Interviewer: The target is a DUF3006 domain-containing protein from Gammaproteobacteria, possibly one domain of it: MKFDMSIDDNYASFIDKESGEAVFVESFDNVDFEVRIGTVTDSQEAGIIRAKTSDELNTKLEEVFRKFKGK

The starting binder is a nanobody: EVQLQASGGGLVQAGGSLRLSCAASGSIIGSYLMAWYRQSPGKERELVAKSGPFGTSYADSVKGRFTISNDAAKNTVDLQMNSLKPEDTAVYYCNAAPLSGSYRSSDPNNVWGQGTQVTVSS

Modelled complex:
Amino acid sequence: MKFDMSIDDNYASFIDKESGEAVFVESFDNVDFEVRIGTVTDSQEAGIIRAKTSDELNTKLEEVFRKFKGK
Amino acid sequence: EVQLQASGGGLVQAGGSLRLSCAASGSIIGSYLMAWYRQSPGKERELVAKSGPFGTSYADSVKGRFTISNDAAKNTVDLQMNSLKPEDTAVYYCNAAPLSGSYRSSDPNNVWGQGTQVTVSS
Repeated sequence: MKFDMSIDDNYASFIDKESGEAVFVESFDNVDFEVRIGTVTDSQEAGIIRAKTSDELNTKLEEVFRKFKGK
Repeated sequence: EVQLQASGGGLVQAGGSLRLSCAASGSIIGSYLMAWYRQSPGKERELVAKSGPFGTSYADSVKGRFTISNDAAKNTVDLQMNSLKPEDTAVYYCNAAPLSGSYRSSDPNNVWGQGTQVTVSS
């Protein structure tokens, strides 16, 4: 799964059509980004990312996703 | 392919209430994450409320005062705004993010329909 969110996004979704895996990210203040991971119909909270740049945000999204899958 | 039309704005006294409605041309329940944004003069558009398969969420500035809800019979997503303040004055926009694929709210190709003006006088 490739993450290319912008720091300016208030909402983003990343969906793997073959596996059905989905990552949802929302932010009202564009500083704290709440992450949910699962499927479109059944997802759970996976933590909050604080980021100042898009590169930092996407790097942290990759880490949160990898940690989630490792469980 | 879904067309959205926001309505219900107007002039209201502080402490008053308004109900905004976002009418859709196609089925939205279960297929889209629905959101309301607002834009005040001189400010960037901000997310106010959203509703989707994992529930609802609200900006801190409107929690306890605004409620987003779906009306499947009318095919609308409504925003009930109570205890309105002058700071809530803005053009309000509704948005539908598809659940069938990847989406980014800042994508310049996103289509934003007409907003509805809400003006709260003191």

Where do they meet?

Designer: All structures and outcomes here come from computation, and no affinity is measured. Numbering runs sequentially along each chain, without an antibody scheme. The binder's CDR3 lies along the target strand containing Tyr11 and Ser13, forming backbone hydrogen bonds, and reaches the loop of Asp8, Asp9 and Asn10. From CDR2, Phe54 rests against target Phe24 and Arg36, while Lys50 forms a salt bridge with target Glu26. Binder Leu33 meets target Tyr11, and framework Leu47 meets target Asn10 and Phe28.

Interviewer: What does the replacement A59W do in CDR2?

Designer: Predicted affinity is essentially unchanged, so the starting design remains the incumbent, the best so far. Alanine already touches target Phe28. Tryptophan keeps that contact and reaches Asp29, so there seems to be room here, but little reward for filling it.

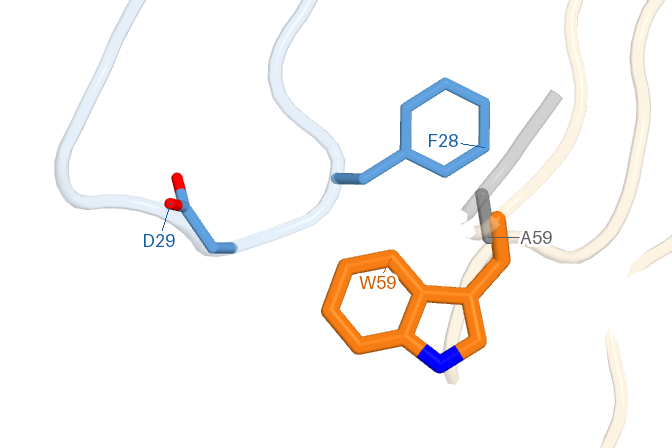
A59W beside target Phe28 and Asp29, with the old side chain gray, the new one orange and target residues blue. Here and below, any dashes link polar atoms that lie close in one sampled model; some don't hold up in repeat predictions, and the text doesn't count them.

Interviewer: What about S102V with Y103L in CDR3?

Designer: The pair falls far behind in the prediction. Valine contacts target Phe14 but cannot make serine's hydrogen bond to the Ile15 backbone. Leucine still touches target Tyr11 but keeps only part of the bonding to Ser13. Nearby bonds rearrange too, and this variant alone cannot apportion the blame.

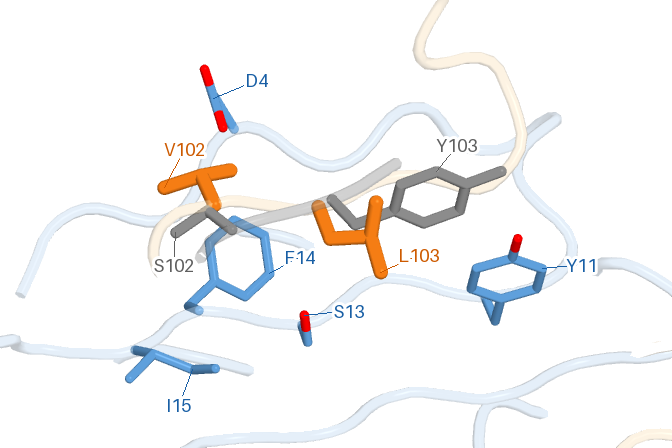
S102V and Y103L with target Tyr11, Ser13, Phe14 and Ile15.

Interviewer: And Y103W on its own?

Designer: Predicted affinity decreases. Like tyrosine, tryptophan lies against target Tyr11 and hydrogen-bonds to Ser13 through its backbone. The larger ring may fit less comfortably, but the contacts do not explain the loss.

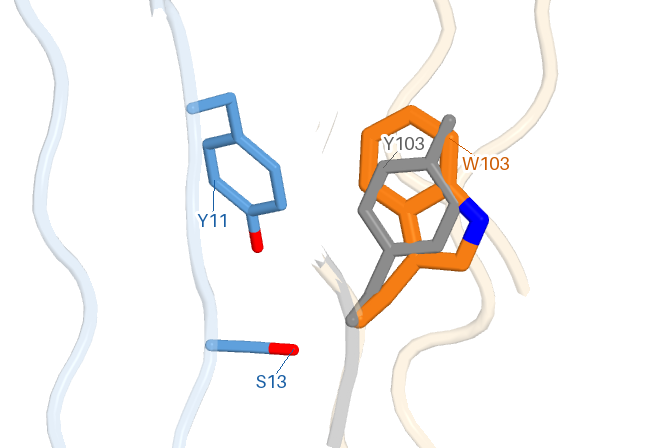
Y103W with target Tyr11 and Ser13.

Interviewer: How does Y58M fare in CDR2?

Designer: It comes out about level in the prediction and is not carried forward. Tyrosine and methionine both only graze target Phe28, which suggests that this side chain contributes little to the interface.

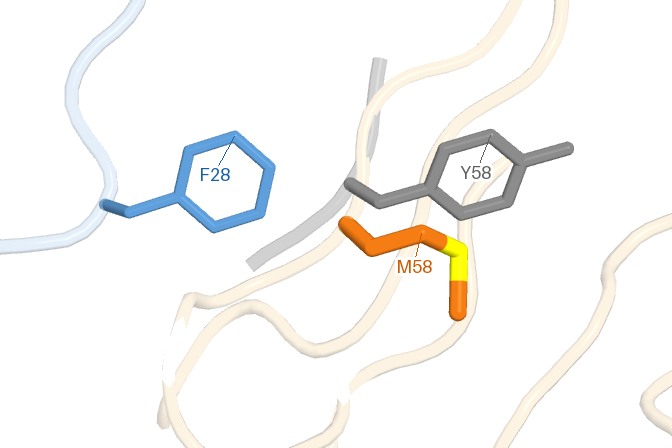
Y58M near target Phe28.

Interviewer: What happens with Y103K?

Designer: It is predicted to diminish binding sharply. No reliable bound arrangement emerges, so the new contacts are unknown. A flexible, charged lysine is plausibly a poor substitute for an aromatic ring against target Tyr11.

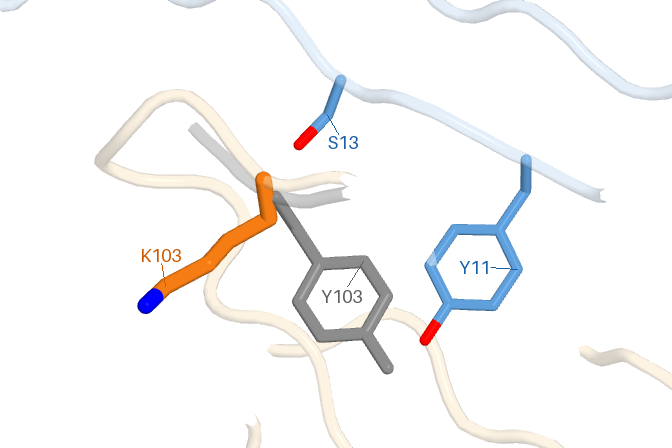
Y103K with target Tyr11 and Ser13.

Interviewer: Suppose A59P in CDR2 is combined with S105A in CDR3.

Designer: Predicted affinity drops steeply, and the binder's placement becomes uncertain. Alanine lacks the hydroxyl with which Ser105 bonds to the backbone of target Asn10 and Tyr11. Proline could also distort the binder's backbone beside target Phe28. Either replacement could be responsible.

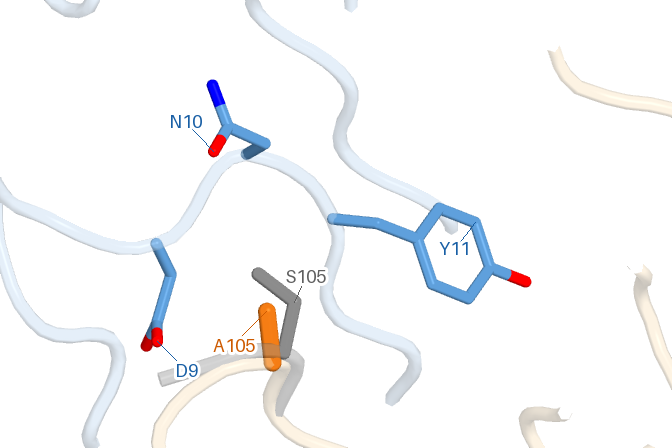
S105A with target Asp9, Asn10 and Tyr11.

Interviewer: What does Y103L do with Ser102 left in place?

Designer: This variant also lands far behind in the prediction. The backbone bonds to target Ser13 survive, but leucine no longer rests against Tyr11, and binder Ser106 loses its packing with target Asp8 and Asp9. Y103L is thus enough for a large loss, perhaps because the tyrosine ring helps seat the whole loop.

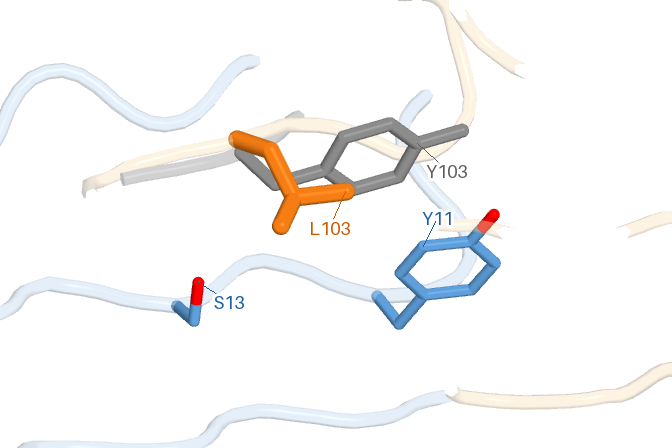
Y103L with target Tyr11 and Ser13.

Interviewer: And F54W in CDR2 together with Y103T?

Designer: They are predicted to diminish binding. Tryptophan meets target Phe24 and Arg36, as phenylalanine does. The small threonine keeps the backbone bonds to Ser13 but loses contact with Tyr11. Given the other variants at 103, threonine is the likelier cause, though its effect is not isolated.

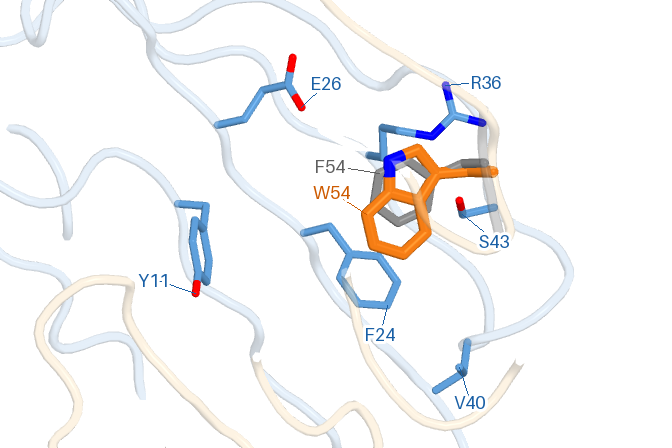
F54W with target Phe24, Arg36 and their neighbors.

Interviewer: How does S105E compare with the incumbent?

Designer: It comes out behind in the prediction. Glutamate keeps the bond to the target's Asn10 backbone and the backbone pairing with Tyr11, but loses serine's side-chain bond and packing with Tyr11. It also brings a negative charge near target Asp9. The side chain may simply be too long for this turn.

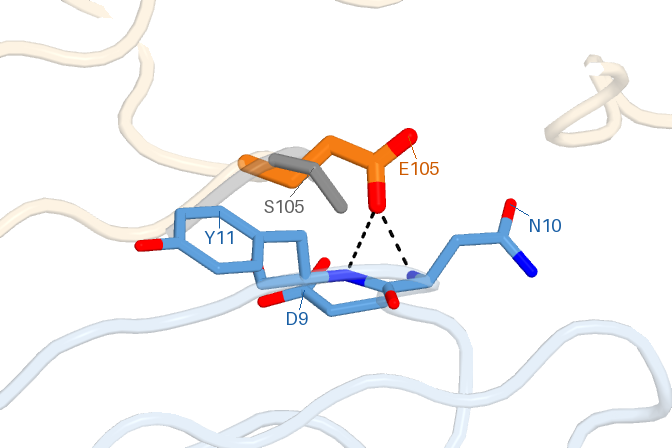
S105E with target Asp9, Asn10 and Tyr11.

Interviewer: What about S57A in CDR2 with S105G?

Designer: Predicted affinity decreases greatly, with no dependable model of the complex. Each replacement removes a hydrogen-bonding hydroxyl: Ser57 bonds to target Glu26, and Ser105 to the backbone of Asn10 and Tyr11. Glycine may also loosen CDR3, but these effects cannot be separated.

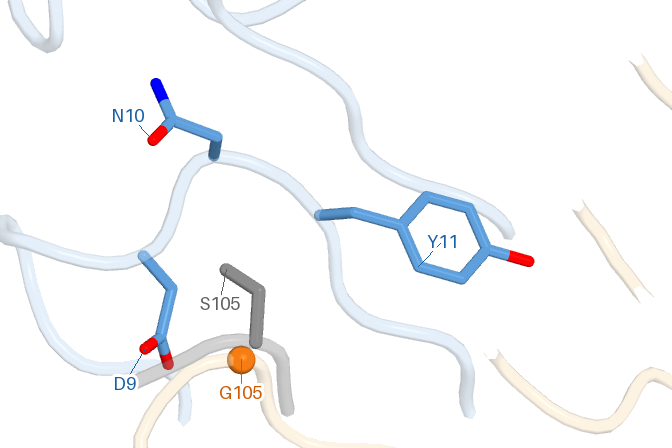
S105G with target Asp9, Asn10 and Tyr11.

Interviewer: And S105D?

Designer: Predicted affinity increases, and this variant becomes the incumbent. Like serine, aspartate hydrogen-bonds to the backbone of target Asn10 and Tyr11 and nestles against Tyr11. It adds packing with Asn10, although binder Tyr37 loses touch with that residue. Aspartate sits near the like-charged target Asp9, as glutamate does, so charge alone cannot explain their different outcomes. Its shorter reach probably positions the carboxylate better to accept bonds from backbone NH groups.

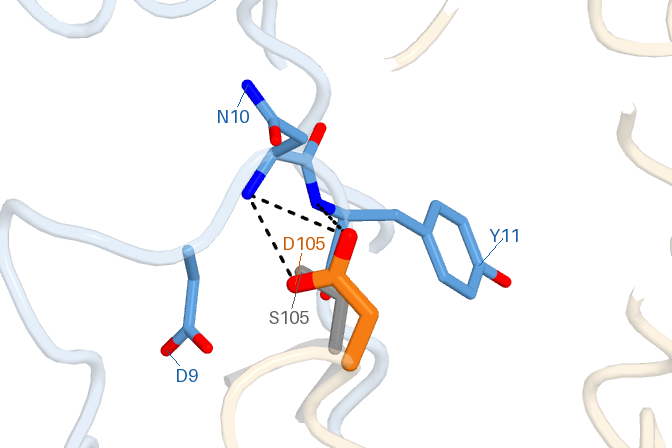
S105D with target Asp9, Asn10 and Tyr11.

Interviewer: With Asp105 in place, what do F54W and S106G do?

Designer: Together they are predicted to boost binding, and both join the incumbent. Tryptophan offers a broader ring to the same target residues, Phe24 and Arg36. Glycine gives up serine's packing with target Asp8 and Asp9 and its side-chain bond to Asp9, but keeps the backbone bond. A larger aromatic surface or a more relaxed CDR3 turn could explain the gain, and neither replacement can be credited alone.

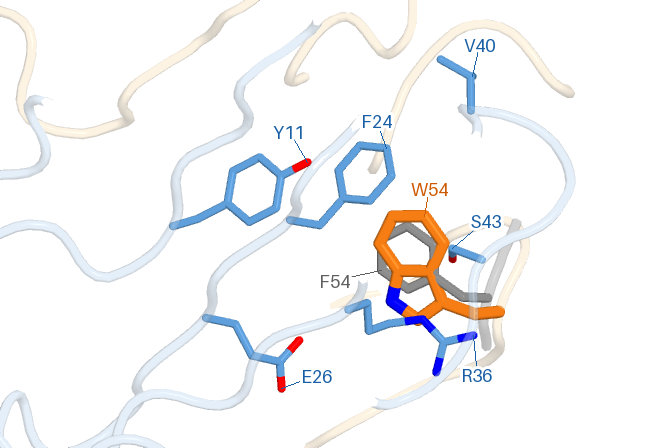
F54W with target Phe24, Arg36 and surrounding residues.

Interviewer: What if that glycine becomes proline, G106P?

Designer: The variant trails far behind in the prediction. Glycine's backbone bond to target Asp9 disappears, and proline makes no lasting contact with the target. Proline has no backbone NH to donate and restricts the loop's shape, either of which could account for the loss.

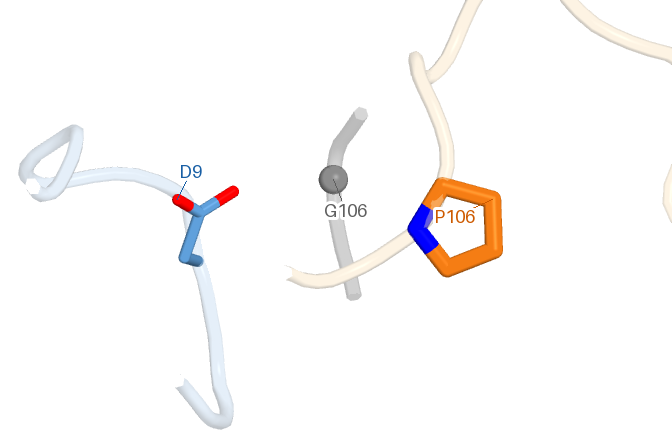
G106P beside target Asp9.

Interviewer: How does A97M fare in CDR3?

Designer: Predicted affinity decreases. Both alanine and methionine touch target Tyr11, and binder Arg104 even gains a bond to the target's Asp4 backbone, so the contacts give no clear reason. Methionine may crowd a tyrosine that several binder residues already surround.

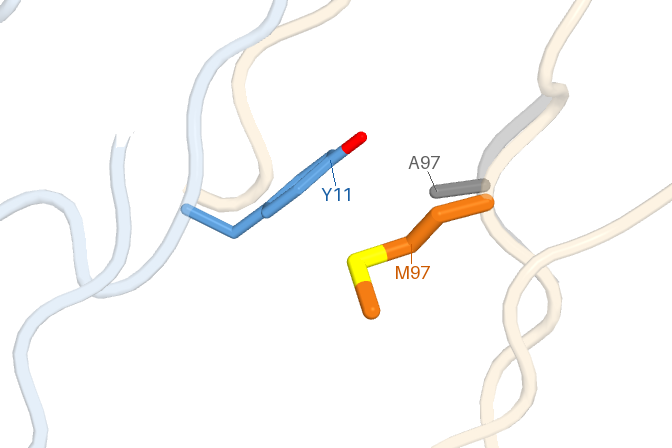
A97M against target Tyr11.

Interviewer: What about D105Y with G106A?

Designer: The pair is predicted to diminish binding severely, and no convincing bound position is found. A bulky tyrosine is unlikely to reproduce aspartate's close bonding to the backbone of target Asn10 and Tyr11. Alanine may also constrain the turn beside Asp9, so the cause remains shared or unresolved.

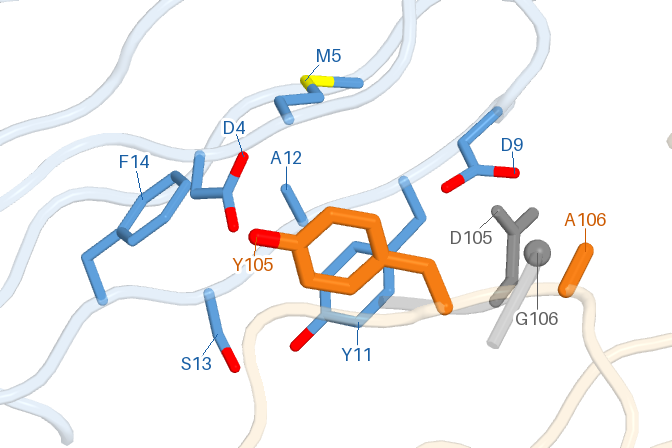
D105Y and G106A with target Asp9, Tyr11 and nearby residues.

Interviewer: And W54I in CDR2 with G101L in CDR3?

Designer: Predicted affinity falls a long way. Isoleucine still touches target Phe24 but loses Arg36, whose flat, charged group can pair well with an aromatic ring. Leucine keeps glycine's backbone bond to target Ser13 without adding a contact of its own. The missing ring is a plausible cause, though strain at 101 could contribute.

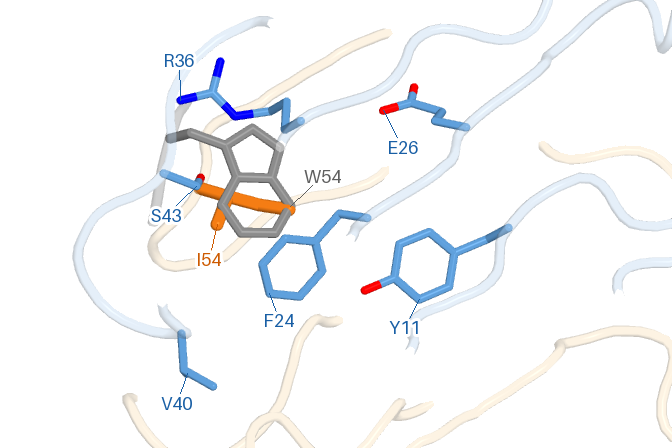
W54I with target Phe24, Arg36 and their neighbors.

Interviewer: What happens with S57D and G106Y?

Designer: They come out far behind in the prediction. Aspartate stays against target Phe28, but trades serine's hydrogen bond to Glu26 for a negative charge near both Glu26 and Glu34. Tyrosine keeps the backbone bond to target Asp9 and adds packing with Asp8 and Asp9. Repulsion at 57 is the more evident problem, although tyrosine may carry its own cost.

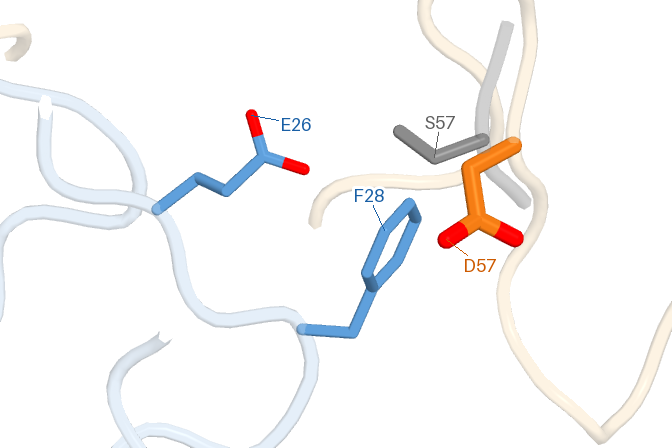
S57D with target Glu26 and Phe28.

Interviewer: How does P98K do in CDR3?

Designer: It is predicted to diminish binding greatly, leaving no trustworthy picture of the complex. Pro98 only brushes target Ser13, so lost contact is an unlikely explanation. Its rigid ring may instead hold CDR3 in the shape that pairs with the target strand.

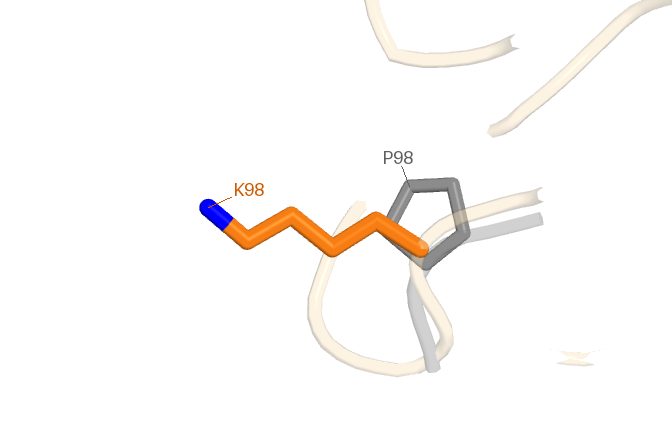
P98K, with no target residue close enough to be drawn.

Interviewer: Which design is best overall?

Designer: The one carrying F54W, S105D and S106G. It comes out far ahead of the start in the prediction, with a confidently modelled interface.

Its sequence is: EVQLQASGGGLVQAGGSLRLSCAASGSIIGSYLMAWYRQSPGKERELVAKSGPWGTSYADSVKGRFTISNDAAKNTVDLQMNSLKPEDTAVYYCNAAPLSGSYRDGDPNNVWGQGTQVTVSS

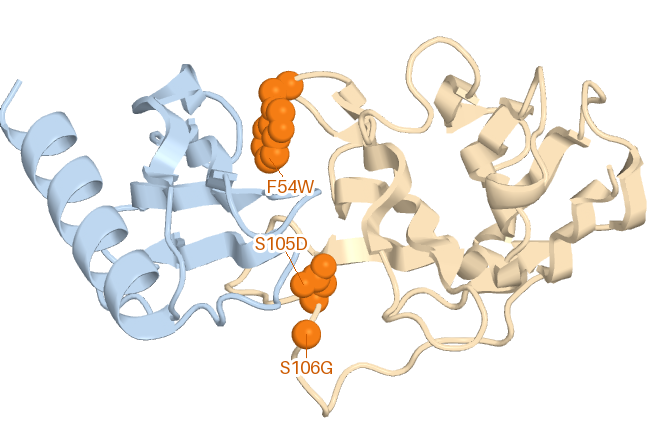
The whole final complex, with the target pale blue, the binder pale orange and side chains that differ from the start as orange spheres.

Interviewer: So what does this target want from a binder?

Designer: The predictions favor a CDR3 that pairs its backbone with target Tyr11 and Ser13. They prefer tyrosine at binder position 103, against target Tyr11, and a short hydrogen-bonding side chain at 105, with aspartate ahead of serine and glutamate behind both. Around these, they favor a small alanine at 97, proline at 98 and a residue at 106 whose backbone can bond to target Asp9, glycine in the best design.

In CDR2, the favored designs have an aromatic ring at 54 against target Phe24 and Arg36, with Lys50 and Ser57 engaging Glu26, although the evidence for 54 and 57 comes from paired replacements and Lys50 is never varied. Positions 58 and 59 accept methionine and tryptophan, respectively, without benefit. The predictions argue against replacing Tyr103 or Pro98, lengthening the side chains at 97 or 105, placing proline at 106 and, less certainly, putting a negative charge at 57 beside the target's glutamates.